# Reading the interface between a minibinder and a nuclease

The target is the putative pre-16S rRNA nuclease of Thermoanaerobacter pseudethanolicus.

Target sequence: MRIMGLDVGDKTIGVAISDLSGTIAQGLTTIKRSSNKKDFERIKQIINEYEVGMIIVGLPKNMNGTLGPQGQKVMRFVEHLKEAFSIPIILWDERLTTVEAQRVLIEKADISRAKRKEVIDKLAAVLILQNYLDSQKNK

Starting binder sequence: GPENMSVEELKEELKKMHIEFAKNMDDDKLFSKIALYLVFLHRKGGKEAVKEMIDLLIETLAQR

Here is the predicted structure of the unmutated complex.
């Protein structure tokens, strides 16, 4: 089975997928959010296509370990995700994800910066998933 | 490979790859290489080193 990593934002979801051995995370796509129903339909397609058996969702936290507004939004997203899917869903701490802060600044720019945001979202998802995969090694 | 590189070597290669990636952001192979190098940088240099290189990538892309 493969493991999926998600970086959930307000307007986009960055998606990463593991290799079959669960060793290396790779960037897959960025989903443009519209509605929970459509977002989850896209996630379901990916789960079926890649035979995903587990989802890792990045949980943004303040430096002191508390949840801010974005972390609360992610928690609500995960609540709905757990209602929609039966496979395991794990929240993974992504403290110091300055990618989130820089991503917001980039989104307020021009059209050429939409590609940059797509890149950063995929990168964030890769880093979240890879950090999880590394933590599961007994080395 | 990146598994054998020092933190400084990883940073230098990332800087070069950032410049090349800014020329063609559709280069999926280069994206994958950058992501892999950032993973090894995280393992060896921690979150601060990764933050530094991600900030640099964003800045480099913004200059296009």
């Amino acid at each position: 089975m493969r493991i999926m990593g998600l970086d959930v934002g307000d307007k986009t979801i960055g998606v990463a997928i593991s290799d079959l051995s669960g060793t290396i995370a790779q960037g897959l796509t960025t989903i443009k959010r519209s509605s929970n129903k459509k977002d989850f339909e896209r996630i379901k397609q990916i789960i079926n296509e890649y035979e995903v058996g587990m989802i890792i969702v990045g949980l943004p936290k303040n430096m002191n370990g508390t949840l801010g507004p974005q972390g609360q939004k992610v928690m609500r997203f995960v609540e709905h995700l757990k209602e929609a899917f039966s496979i395991p869903i794990i929240l993974w701490d992504e403290r110091l994800t300055t990618v989130e802060a820089q991503r917001v600044l980039i989104e307020k720019a021009d059209i050429s910066r939409a590609k940059r945001k797509e890149v950063i979202d995929k990168l964030a998802a890769v880093l979240i998933l890879q950090n999880y995969l590394d933590s599961q090694k007994n080395k | 490979g990146p598994e054998n590189m020092s933190v400084e070597e990883l940073k230098e290669e990332l800087k070069k790859m950032h410049i090349e990636f800014a020329k063609n952001m559709d280069d999926d192979k280069l994206f994958s290489k950058i992501a892999l190098y950032l993973v090894f940088l995280h393992r060896k240099g921690g979150k601060e080193a990764v933050k530094e290189m991600i900030d640099l990538l964003i800045e480099t892309l913004a200059q296009r």

All structures and effects described here come from a prediction model rather than measurement, and real binding may differ.

## Side chains on the binder's three helices

What happens when the starting binder, the first baseline, has phenylalanine 21 changed to tryptophan and alanine 62 to phenylalanine?

The predicted effect is negative, and the baseline stays. Phe21, in helix 1, rests against target Val119, while Ala62, in helix 3, only grazes target Arg113 and Arg116. The model cannot place the mutant reliably. Both substitutions add bulk, but neither can be blamed alone.

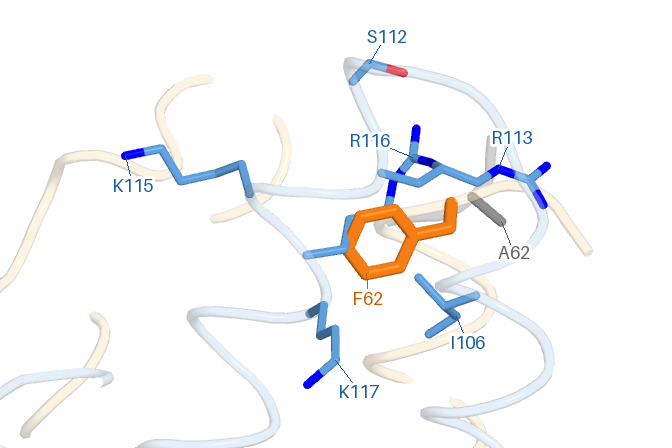
Alanine 62 to phenylalanine, overlaid on the baseline's pose, with the old side chain gray, the new one orange and target residues, including Arg113 and Arg116, blue. Each close-up shows one of several predicted models, with close polar atoms joined by dashes; a bond that most other predictions lack is treated as absent in the text.

How does the binder respond to changing valine 39 to threonine, in helix 2?

It is less likely to bind, by the model. Val39 lies against target Gln130, and with threonine the binding arrangement becomes uncertain. The two side chains are similar in shape, so trading a methyl for a hydroxyl probably spoils a nonpolar contact.

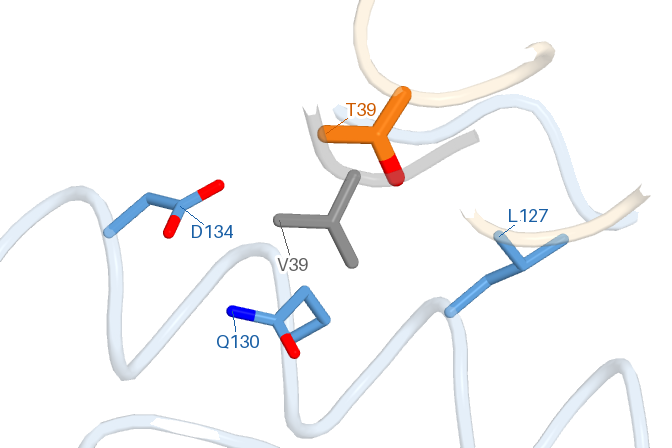
Valine 39 to threonine, with target Leu127, Gln130 and Asp134.

What is the effect of changing leucine 57 to valine, in helix 3?

The modelled interaction gets weaker. Leu57 makes only glancing contact with target Leu123, yet the mutant has no dependable placement. That contact explains little, though valine's lower tendency to form helices may matter.

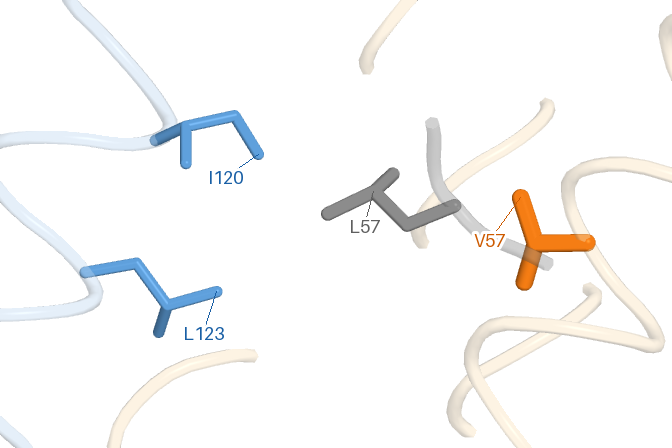
Leucine 57 to valine, overlaid on the baseline's pose, with target Ile120 and Leu123.

What follows from changing histidine 42 to arginine, in helix 2?

This is predicted to destabilize the complex. His42 just brushes target Asn131, and the model is unsure where the mutant sits. A long, positively charged side chain may be hard to accommodate here.

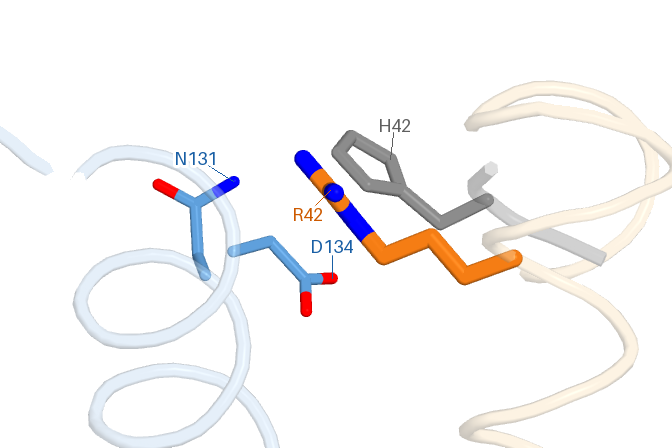
Histidine 42 to arginine, with target Asn131 and Asp134.

What does a charge reversal in helix 3, aspartate 55 to lysine, do?

It is predicted to stabilize the complex, and this mutant becomes the baseline. Asp55 has no consistent partner, whereas Lys55 lies against target Leu105, probably using the hydrocarbon stretch of its side chain. Binder Lys47 also trades target Leu96 for Thr97 and forms hydrogen bonds to the backbone of Arg95 and Thr97, while binder Ile58 loses target Ile120.

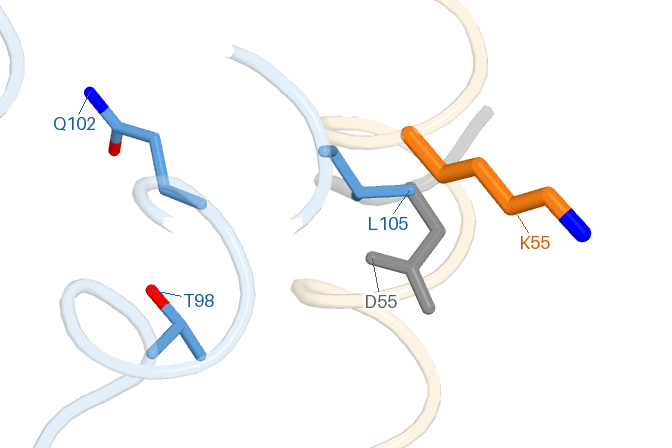
Aspartate 55 to lysine, with target Thr98, Gln102 and Leu105.

## Helix 2 and the loop before it

How does a mutant fare that combines methionine 25 to valine with arginine 43 to phenylalanine?

It is far less likely to bind, by the model, and is dropped. In the baseline, Met25 in the loop leans on target Lys115 and Arg116. Binder Arg43 forms a salt bridge with target Asp134 and a hydrogen bond to the backbone of Thr23, although it lies near the like-charged Lys139. The mutant cannot be placed with confidence, and disturbing either site could be responsible.

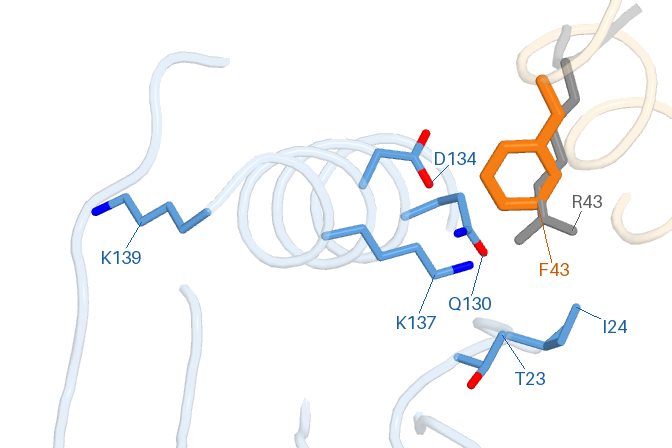
Arginine 43 to phenylalanine, with target Thr23, Ile24, Asp134 and Lys139.

What comes of changing serine 32 to asparagine?

The modelled interaction gets stronger, and Asn32 is carried forward. Serine makes no lasting contact, but asparagine meets target Gln26 and hydrogen-bonds to the backbone of Gly27, suggesting that its amide spans a gap serine cannot. Elsewhere, binder Phe31 gains target Val126, while binder Leu38 and Lys47 lose their packing against Leu123 and Thr97, respectively.

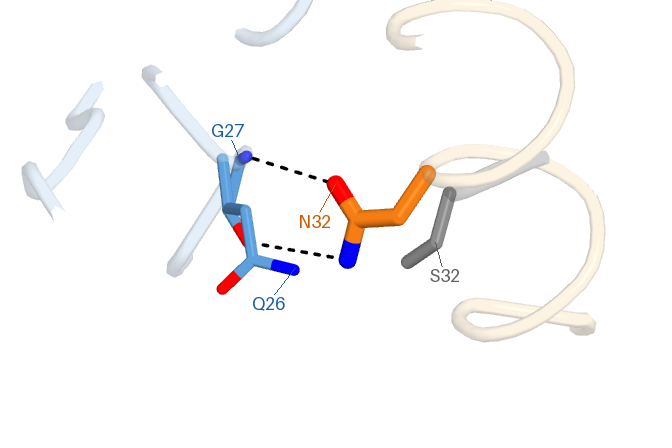
Serine 32 to asparagine, with target Gln26 and Gly27.

At the same position, what does asparagine 32 to glutamate do?

The predicted effect is negative. Glu32 keeps both the contact with target Gln26 and the bond to Gly27. Binder Leu38 regains target Leu123, but binder Leu36 loses Ile24. That loss or the added negative charge may be the cost, although the contacts do not settle it.

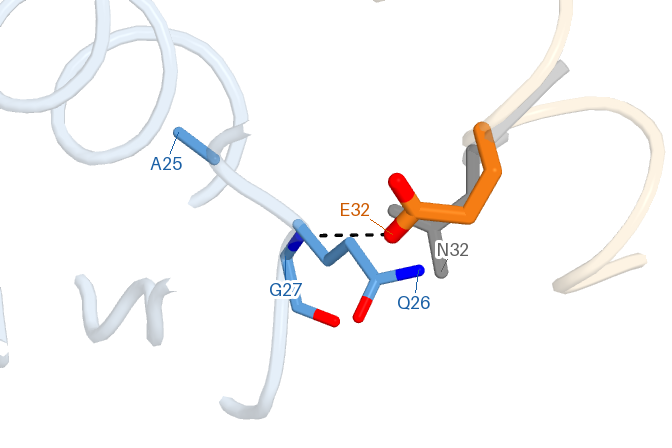
Asparagine 32 to glutamate, with target Ala25, Gln26 and Gly27.

One helical turn along, what is the result of changing alanine 35 to lysine?

The modelled interaction gets much weaker. Ala35 lightly touches target Val126, and no reliable complex emerges with lysine. Alanine probably occupies a tight, partly nonpolar space that cannot take a long, charged side chain.

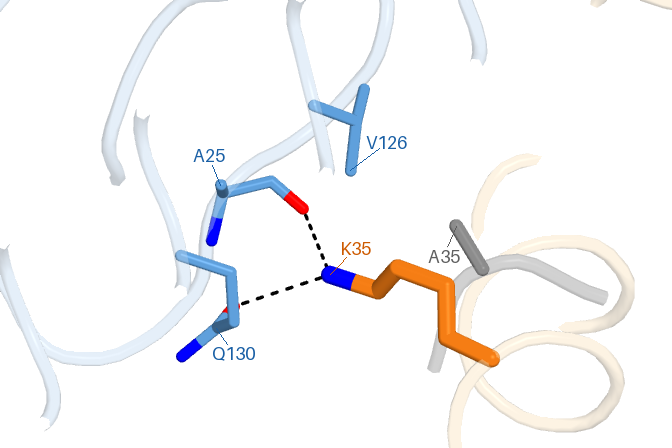
Alanine 35 to lysine, with target Ala25, Val126 and Gln130.

How does asparagine 32 to glutamine compare with the baseline?

The predicted effect is about neutral, so Asn32 stays. Gln32 keeps the hydrogen bond to the backbone of target Gly27 but loses Gln26, while binder Leu38 regains target Leu123. Since glutamine resembles glutamate without the charge, a neutral amide seems to matter more than its exact length.

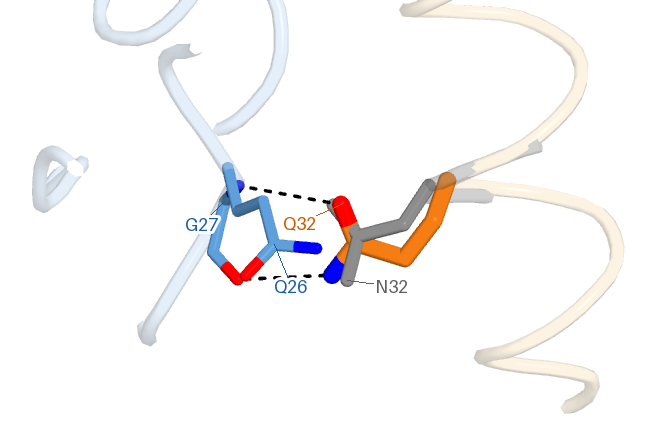
Asparagine 32 to glutamine, with target Gln26 and Gly27.

What happens on changing valine 39 to isoleucine?

The mutant is more likely to bind, by the model, and takes over as the baseline. Ile39 retains the contact with target Gln130 and also reaches Ile24, although binder Phe31 loses target Val126. The extra carbon plausibly extends the nonpolar packing that threonine seems to disturb.

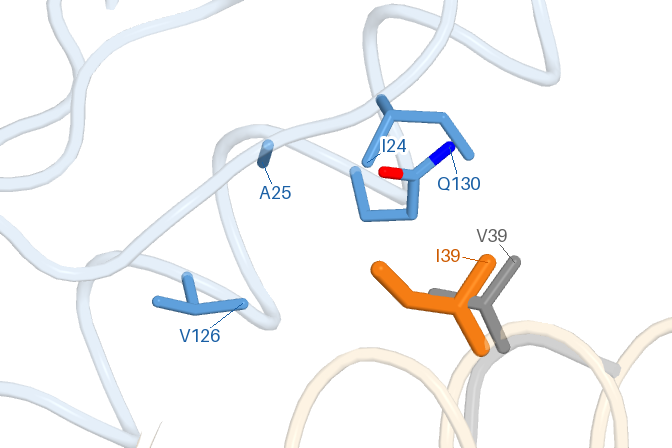
Valine 39 to isoleucine, with target Ile24, Val126 and Gln130.

What is the joint effect of phenylalanine 21 to tryptophan and isoleucine 39 to serine?

The pair is predicted to destabilize the complex greatly. Yet Trp21 still touches target Val119, and Ser39 keeps Ile24 and Gln130 while adding a hydrogen bond to the latter. Binder Leu61 even gains target Ile120. These contacts do not explain the drop. Less nonpolar surface at position 39 would fit the threonine result, but tryptophan may also contribute.

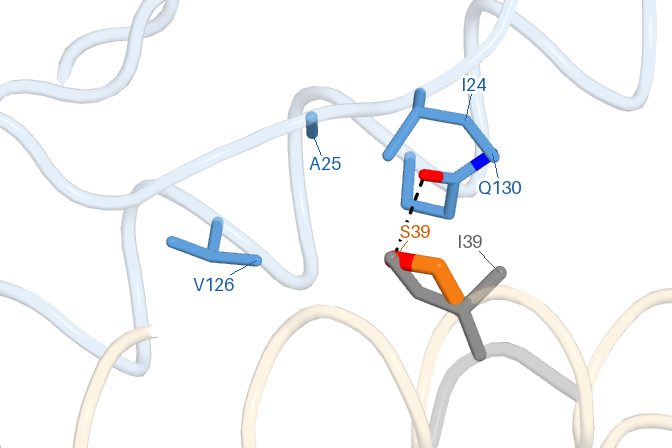
Isoleucine 39 to serine, with target Ile24, Val126 and Gln130.

## The tip of helix 3

How does the complex respond to alanine 62 to tryptophan?

The modelled interaction weakens. Ala62 only skims target Ala109, Ile111 and Arg116. Trp62 presses against Ile106, Ala109, Arg116 and Ile120, hydrogen-bonds to the backbone of Asp110, and bonds through its own backbone to Arg113. The added contacts do not account for the outcome; fitting in such a large ring may carry a cost that outweighs them.

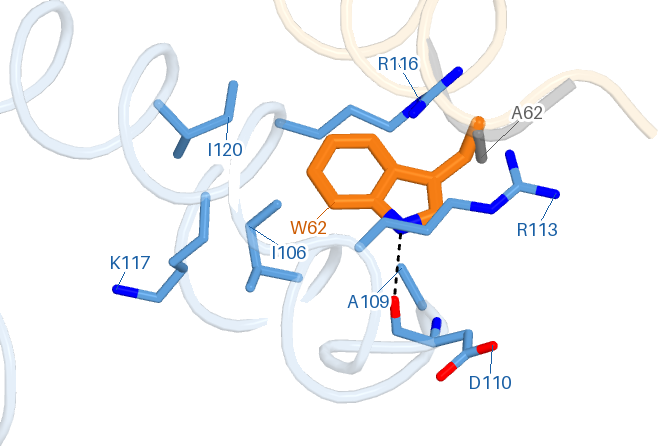
Alanine 62 to tryptophan, with target Ile106, Ala109, Asp110, Arg113, Arg116 and Ile120.

Next door, what does leucine 61 to aspartate do?

The predicted effect is strongly negative. Leu61 hydrogen-bonds through its backbone to target Arg116, and the mutant's position on the target is uncertain. Aspartate might look like a natural partner for arginine, but that bond needs no acidic side chain. Leucine may instead support the helix and its nonpolar surroundings.

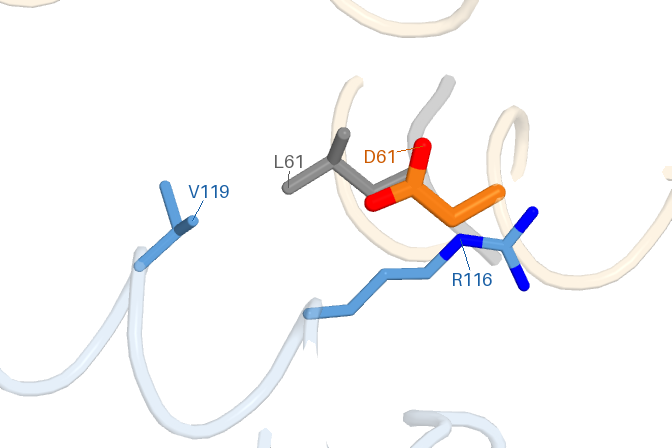
Leucine 61 to aspartate, with target Arg116 and Val119.

## Around target Asp134 and along helix 3

What is the outcome of changing histidine 42 to asparagine?

The modelled interaction is essentially unchanged, and His42 remains. Its faint contact in this baseline, with target Asp134, disappears, while binder Lys47 gains a hydrogen bond to the backbone of target Leu96. Position 42 seems to contribute little directly, accepting a small neutral residue more readily than arginine.

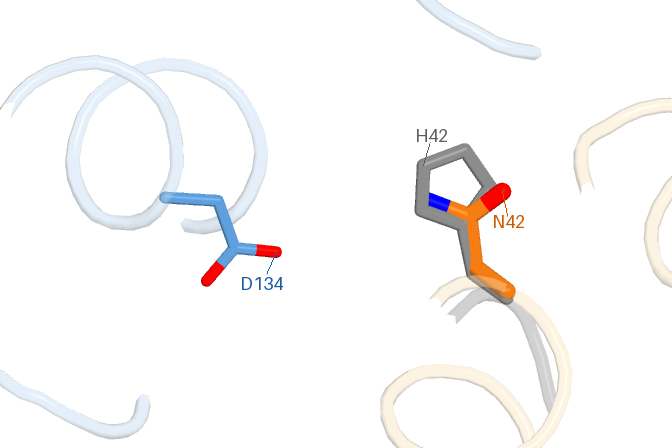
Histidine 42 to asparagine, with target Asp134.

What if isoleucine 39 to phenylalanine is paired with lysine 55 to serine?

By the model, this mutant is less likely to bind. Phe39 adds target Thr23 to Ile24 and Gln130, but Ser55 scarcely reaches Leu105. Binder Met25 gains target Val119, and binder Phe31 gains Gly27 and Val126. Meanwhile, binder Val50 loses target Thr98, and binder Arg43 loses its salt bridge to Asp134 along with its closeness to the like-charged Lys137. Either the ring's bulk or the shortened side chain at 55 could be the cause.

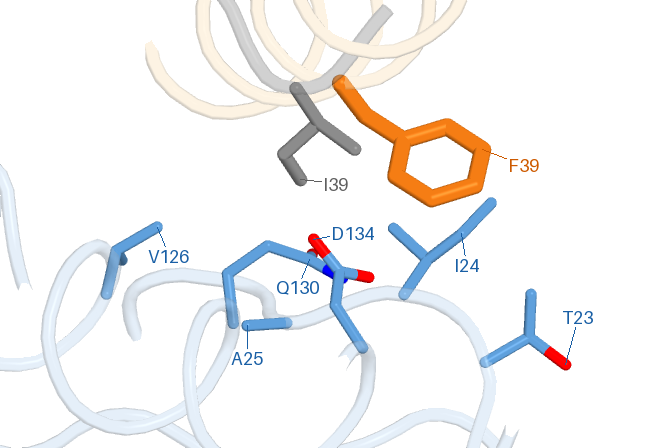
Isoleucine 39 to phenylalanine, with target Thr23, Ile24, Gln130 and Asp134.

What results from combining arginine 43 to tryptophan with lysine 51 to isoleucine?

The predicted effect is positive, and both substitutions join the baseline. Trp43 gives up arginine's salt bridge with target Asp134 and its bond to the Thr23 backbone. Instead it rests on Ile24 and Asp134, hydrogen-bonds to Asp134, and brings no positive charge near Lys137. Tryptophan has a ring NH to donate, which phenylalanine lacks. Binder Ile51 touches target Thr98 and Ala101 as lysine does, perhaps as a better nonpolar match. The two contributions cannot be separated.

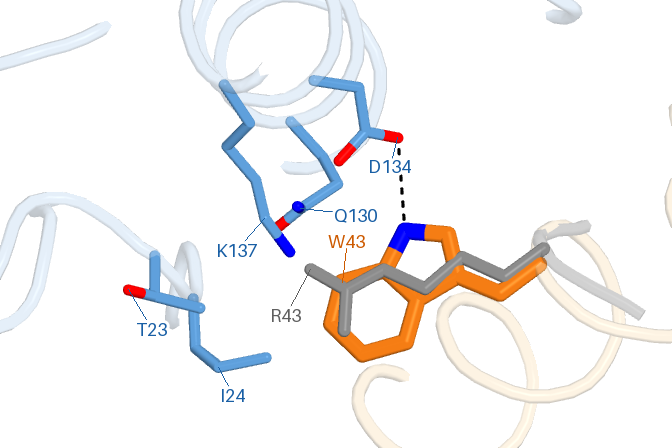
Arginine 43 to tryptophan, with target Thr23, Ile24, Asp134 and Lys137.

## Around target Lys122 and Gln26

How does a mutant with aspartate 28 to glutamate and leucine 36 to valine fare?

These substitutions are predicted to destabilize the complex. Asp28 forms a salt bridge with target Lys122 and Leu36 sits against target Ile24, but both contacts become marginal in the mutant. Each substitution preserves chemical character, so length and shape probably matter at one or both sites.

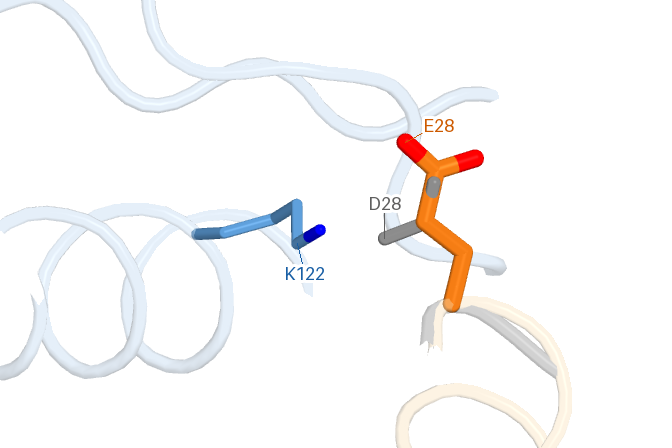
Aspartate 28 to glutamate, with target Lys122.

What happens with phenylalanine 21 to leucine alongside asparagine 32 to arginine?

The modelled interaction becomes far weaker, and the baseline stands. Phe21 normally meets target Val119 while Asn32 engages Gln26 and Gly27, but the model finds no trustworthy arrangement for the mutant. Losing the aromatic ring, putting a large charged group in the amide's place, or both could explain this.

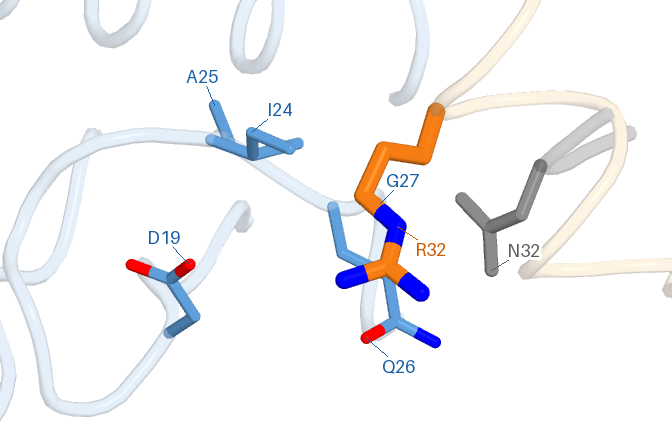
Asparagine 32 to arginine, with target Asp19, Ile24, Gln26 and Gly27.

## The whole interface

The best design carries serine 32 to asparagine, valine 39 to isoleucine, arginine 43 to tryptophan, lysine 51 to isoleucine and aspartate 55 to lysine. By the model, it is far more likely to bind than the starting binder, and its interface is predicted with confidence.

Final binder sequence: GPENMSVEELKEELKKMHIEFAKNMDDDKLFNKIALYLIFLHWKGGKEAVIEMIKLLIETLAQR

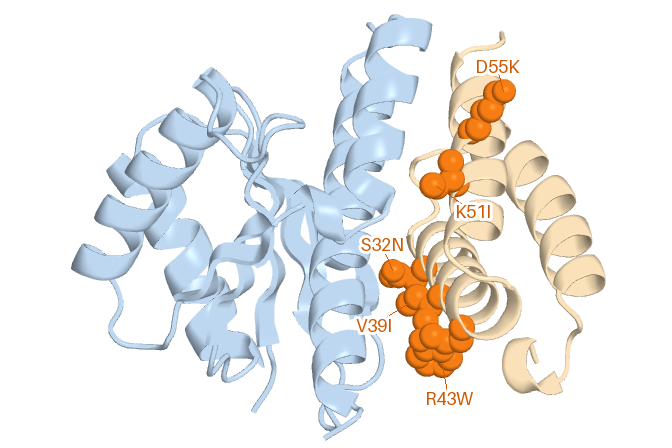
The final complex, with the target pale blue, the binder pale orange and side chains that differ from the start as orange spheres.

Along helix 2, the predictions favor a neutral amide at binder position 32 to bond with the backbone of target Gly27, and nonpolar side chains around target Ile24. Isoleucine is the best residue tried at 39, flanked by Leu36 and Trp43, which also bonds to target Asp134. The support for Trp43 comes only in combination with Ile51.

Along helix 3, the favored design offers hydrocarbon surface. Binder Lys47, Val50 and Ile51 gather at target Thr98, binder Ile54 meets Gln102, and binder Lys55 and Ile58 cover Leu105, with lysine preferred over aspartate at 55. Elsewhere, it keeps the aromatic Phe21 and Phe31 against target Val119, Met25 and the Leu61 backbone against target Arg116, and the acidic Asp26 and Asp28 paired with target Lys115 and Lys122.

The predictions argue against small polar residues at 39, charge at 32, lysine at 35, arginine at 42, valine at 57, aspartate at 61 and large aromatic rings at 62. They favor side chains that suit the local space and polarity, since extra contacts alone do not ensure a stronger modelled interaction.